Researcher: The target is an F-box associated domain-containing protein from Brassica: MGEIICNPCTGKTISLPKLVKTTPAARRRRLADRFFGYDPVNNQYKVLCITQYLAQHATPNHYQIFTLGAKPKRWRFIDCDIPHTHLSDGLCIDGFVYYIARTDARMMCLMMRFDLNSEKFNI
The starting nanobody is: QVQLQESGGGLVQAGGSLRLSCAASGNIAGIDVYGWYRQAPGKERELVASILIKTYINYADSVKGRFTISRDNAKNTVYLQMNSLKPEDTAVYYCAAADSGNYDIDSGRFKKVDYWGQGTQVTVSS
Where does it sit?

Modeller: Numbering sequentially along each chain, the site is mostly loops, around target residues 18–23, 59–64 and 71–79, plus Tyr53. The binder's Leu52, Ile53 and Ile105 rest against target Phe77, Asp32 and Asp99 pair with target Arg74, and Asp106 hydrogen-bonds to target Thr22, Tyr53 and Thr59. Structures and outcomes here are all computed, with no affinity measured. Each mutant is built on and compared with the reference, the best design so far.

Researcher: What happens with arginine in place of the binder's Lys54 and glutamine in place of Gly101?

Modeller: A predicted gain, and this becomes the reference. Lys54 only grazes target Asp79, whereas arginine forms salt bridges with Asp79 and Asp81. Gln101 makes little contact, so charge pairing is a plausible explanation, though neither substitution is isolated.

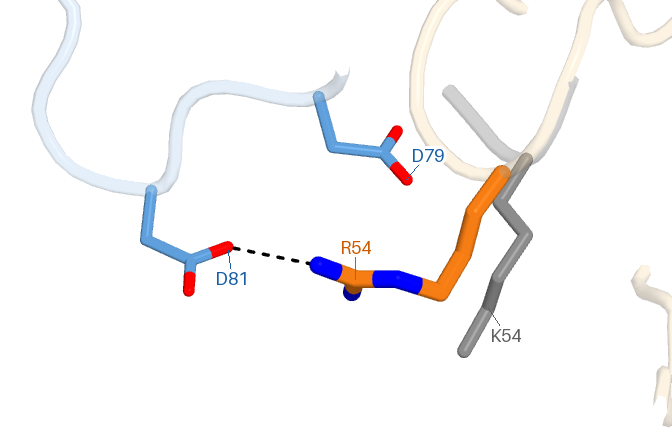
Arginine in place of Lys54 near target Asp79 and Asp81, with the old side chain gray, the new orange and target residues blue. Dashes in these pictures mark polar contacts in a single prediction; the description keeps to bonds found in a majority of the models.

Researcher: And phenylalanine for Leu52, tyrosine for Arg54 and aspartate for Gln101?

Modeller: A large predicted loss. The mutant has no reliable placement, so explanations are inferences from the old contacts. Tyrosine cannot keep the salt bridges, and phenylalanine may crowd target Phe77.

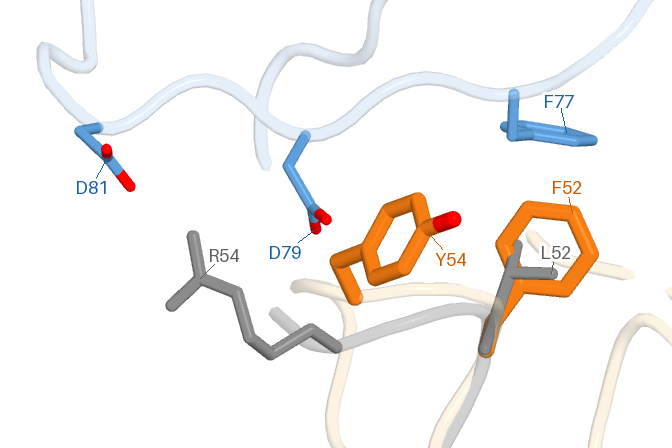
Tyrosine at 54 and phenylalanine at 52, laid onto the reference pose, with target Phe77, Asp79 and Asp81.

Researcher: Alanine in place of Leu52, with arginine in place of Asp106?

Modeller: That comes out far behind in the prediction, with its position uncertain. Alanine probably falls short of target Phe77, while arginine puts a long cation where a compact acid accepts hydrogen bonds.

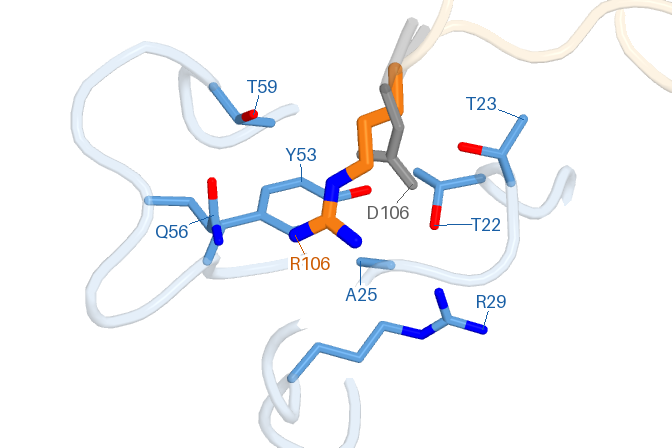
Arginine in place of Asp106, with target Thr22, Tyr53 and Thr59.

Researcher: How about lysine for Arg54, phenylalanine for Ser100 and leucine for Ile105?

Modeller: They are expected to hurt badly, and no dependable pose emerges. Ser100 and Ile105 both lie against target Phe77, with Ile105 also meeting Thr59 and His62. Extra bulk or different branching may fit poorly there.

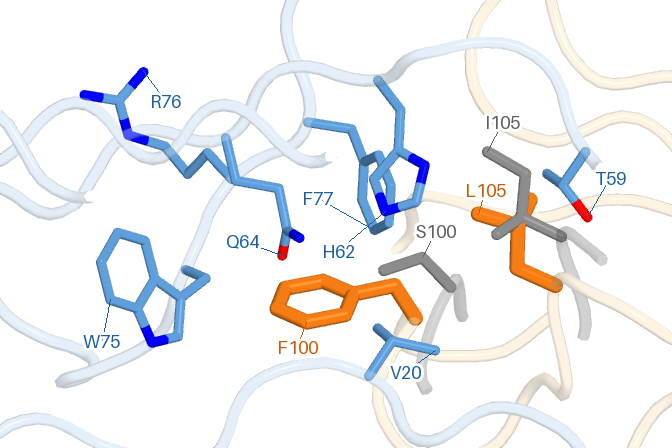
Leucine at 105 and phenylalanine at 100, with target Thr59, His62 and Phe77.

Researcher: Tryptophan in place of Ile53, and glutamate in place of Ile105?

Modeller: A predicted loss, again with unclear geometry. Ile53 lies along target Phe77, Ile78 and Asp79. Tryptophan adds bulk there, and glutamate brings charge to Ile105's aromatic surroundings, but their effects cannot be separated.

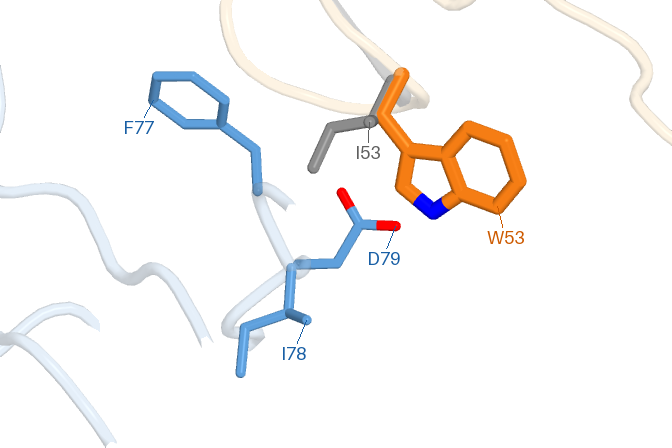
Tryptophan in place of Ile53, laid onto the reference pose, with target Phe77, Ile78 and Asp79.

Researcher: What of tryptophan for Gly30, isoleucine for Ser100 and threonine for Ile105?

Modeller: This is expected to be a much weaker binder, and it cannot be placed reliably. Gly30 only brushes target Arg74. The substitutions at 30 and 100 demand room, while threonine offers target Phe77 less nonpolar surface.

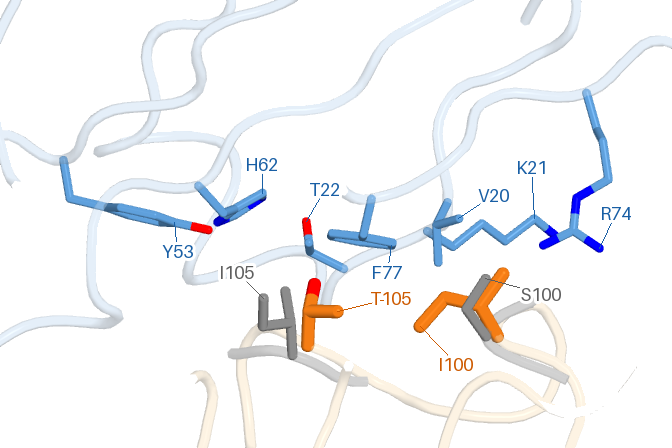
Threonine at 105 and isoleucine at 100, laid onto the reference pose, with target His62, Arg74 and Phe77.

Researcher: Glycine for Asp32, lysine for Arg54 and glutamate for Asp106?

Modeller: Another large predicted loss, without a trustworthy pose. Glycine cannot keep the salt bridge to target Arg74, lysine may loosen the pairing with Asp79, and glutamate may overshoot Asp106's partners.

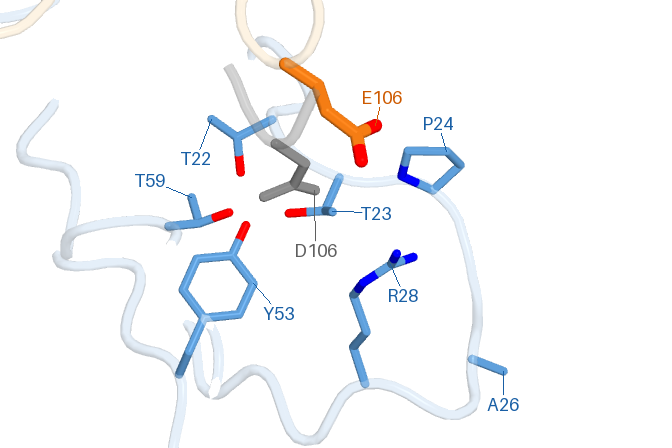
Glutamate in place of Asp106, with target Thr22, Tyr53 and Thr59.

Researcher: Threonine in place of Ile53, alongside lysine in place of Arg54?

Modeller: The pair is expected to hurt greatly, leaving the placement unresolved. Both old residues touch target Asp79, and threonine has less surface for Phe77 and Ile78, so the changes may compound.

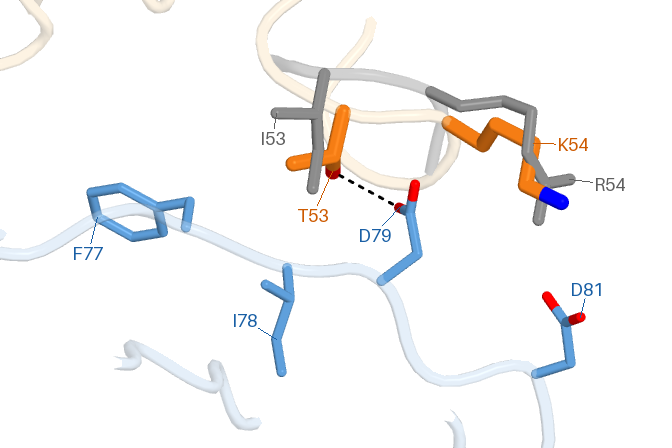
Threonine at 53 and lysine at 54, with target Phe77, Ile78, Asp79 and Asp81.

Researcher: Tryptophan for Asp104 and valine for Asp106?

Modeller: The prediction is about level, so the reference stays. Trp104 spreads over target Lys21 through Pro24, where aspartate meets only Thr22. Val106 gives up the side-chain hydrogen bonds but nestles against target Thr22, Thr23, Tyr53 and Thr59. Added packing may offset lost polar contacts.

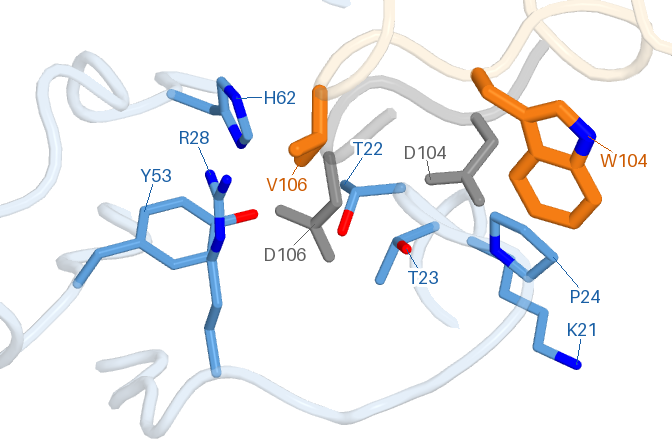
Valine at 106 and tryptophan at 104, with target Lys21 through Pro24 and Tyr53.

Researcher: Lysine for Arg54, tryptophan for Tyr56 and isoleucine for Asp104?

Modeller: This comes out ahead in the prediction and becomes the reference. Trp56 trades tyrosine's hydrogen bonds to the target backbone for broader packing, on Thr59, Pro60 and His62. Ile104 covers target Lys21 through Thr23, and Gln101 gains hydrogen bonds to the backbone of target Lys18 and Leu19. These may outweigh the lost salt bridges at 54 and Asp106's lost bonds to target Thr22 and Tyr53.

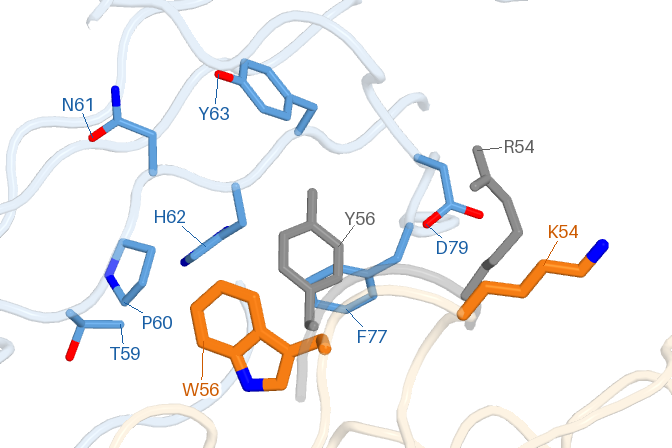
Tryptophan at 56 and lysine at 54, with target Thr59, Pro60, His62 and Asp79.

Researcher: Histidine in place of Ile104, with serine in place of Ile105?

Modeller: It falls far behind in the prediction, with no settled pose. Ile105 in the reference touches target Val20, His62 and Phe77 and pairs backbones with Lys21. Small, polar serine probably cannot fill that space, though histidine may contribute.

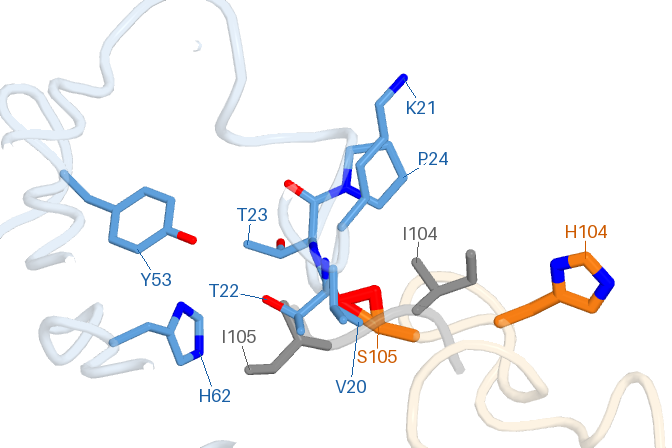
Serine at 105 and histidine at 104, with target Val20, Lys21, Thr22 and His62.

Researcher: Glutamine for Lys54 and tyrosine for Ser107?

Modeller: A large predicted loss, with uncertain placement. The old residues make only glancing contact with target Asp79 and Thr23, so contacts do not explain it. Losing positive charge near Asp79 is one possibility.

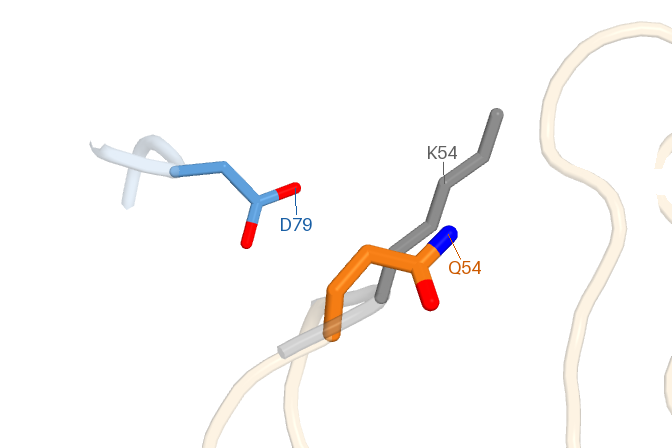
Glutamine in place of Lys54, with target Asp79.

Researcher: Valine for Ile53 and tyrosine for Ile105?

Modeller: This is expected to be a far weaker binder, and its pose is unreliable. Both isoleucines touch target Phe77; valine may be too short and tyrosine too bulky.

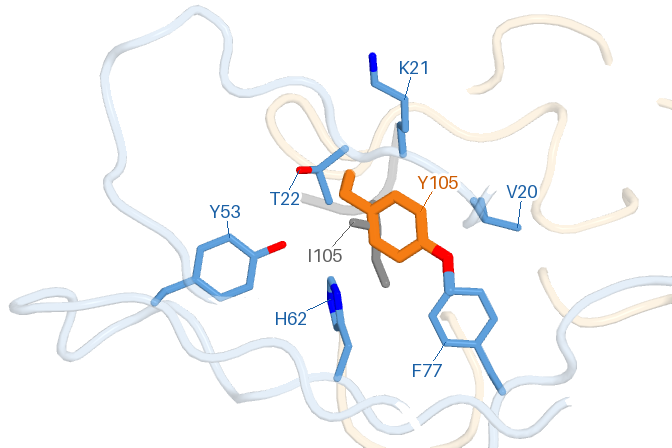
Tyrosine in place of Ile105, with target Val20, His62 and Phe77.

Researcher: Tryptophan in place of Ile53, with arginine in place of Ile104?

Modeller: They are expected to help, and the mutant becomes the reference. Trp53 keeps the contacts with target Phe77 and Asp79, adds Ile78, and hydrogen-bonds to Asp79. Arg104 still lies along target Lys21 and Thr22 and bonds to Thr22's backbone. The binder's Asn27 and Ile31 gain contact with target Arg74, although Asp32's salt bridge and Gln101's hydrogen bonds disappear. The earlier loss with Trp53 may therefore reflect the accompanying Glu105, though the background also differs.

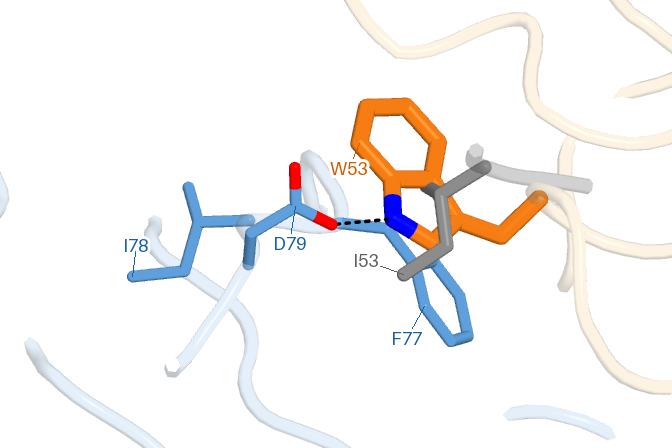
Tryptophan in place of Ile53, with target Phe77, Ile78 and Asp79.

Researcher: Serine for Gln101 and asparagine for Ile105?

Modeller: A large predicted loss, without a credible pose. Serine may not reach target Lys18 as glutamine does, and asparagine puts a polar amide against target Val20.

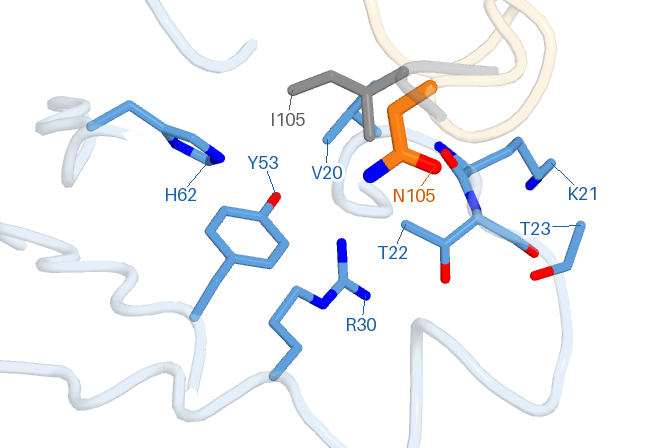
Asparagine in place of Ile105, laid onto the reference pose, with target Val20, Lys21 and Thr22.

Researcher: Which design is best overall?

Modeller: The one carrying Trp53, Trp56, Gln101 and Arg104, with Lys54 restored. It comes out far ahead of the start in the prediction, with a confidently modelled interface: QVQLQESGGGLVQAGGSLRLSCAASGNIAGIDVYGWYRQAPGKERELVASILWKTWINYADSVKGRFTISRDNAKNTVYLQMNSLKPEDTAVYYCAAADSQNYRIDSGRFKKVDYWGQGTQVTVSS

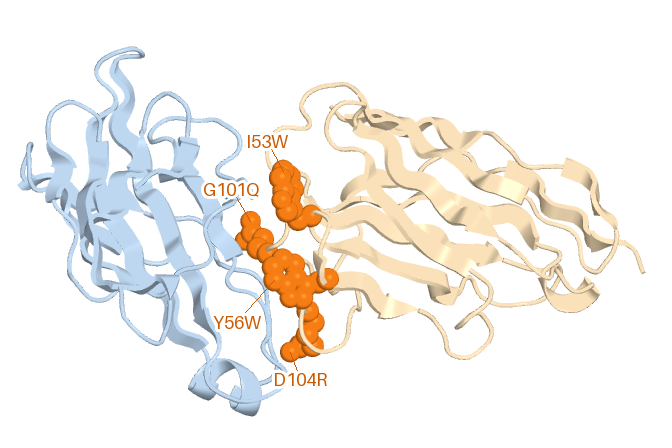
The final complex, target pale blue and binder pale orange, with side chains that differ from the start as orange spheres.

Researcher: So what does this target want?

Modeller: The predictions favor nonpolar cover for target Phe77 and its surroundings, from the binder's Leu52 and tryptophans at 53 and 56. They favor arginine or lysine at 54 facing target Asp79, and polar groups around target Arg74, supplied by the binder's Tyr115 and the backbone of Asn27 and Ala29.

Along target Val20 through Thr23, they favor backbone pairing from binder positions 103 and 105, a side chain at 104 that can lie along the loop, and a compact aspartate or perhaps valine at 106. Ile105 looks especially worth keeping, since every mutant replacing it falls behind in the prediction. Also disfavored are replacing Leu52, shrinking 53, removing the charge at 54, enlarging 100 and lengthening 106. All substitutions come in combination, so each of these preferences is an inference.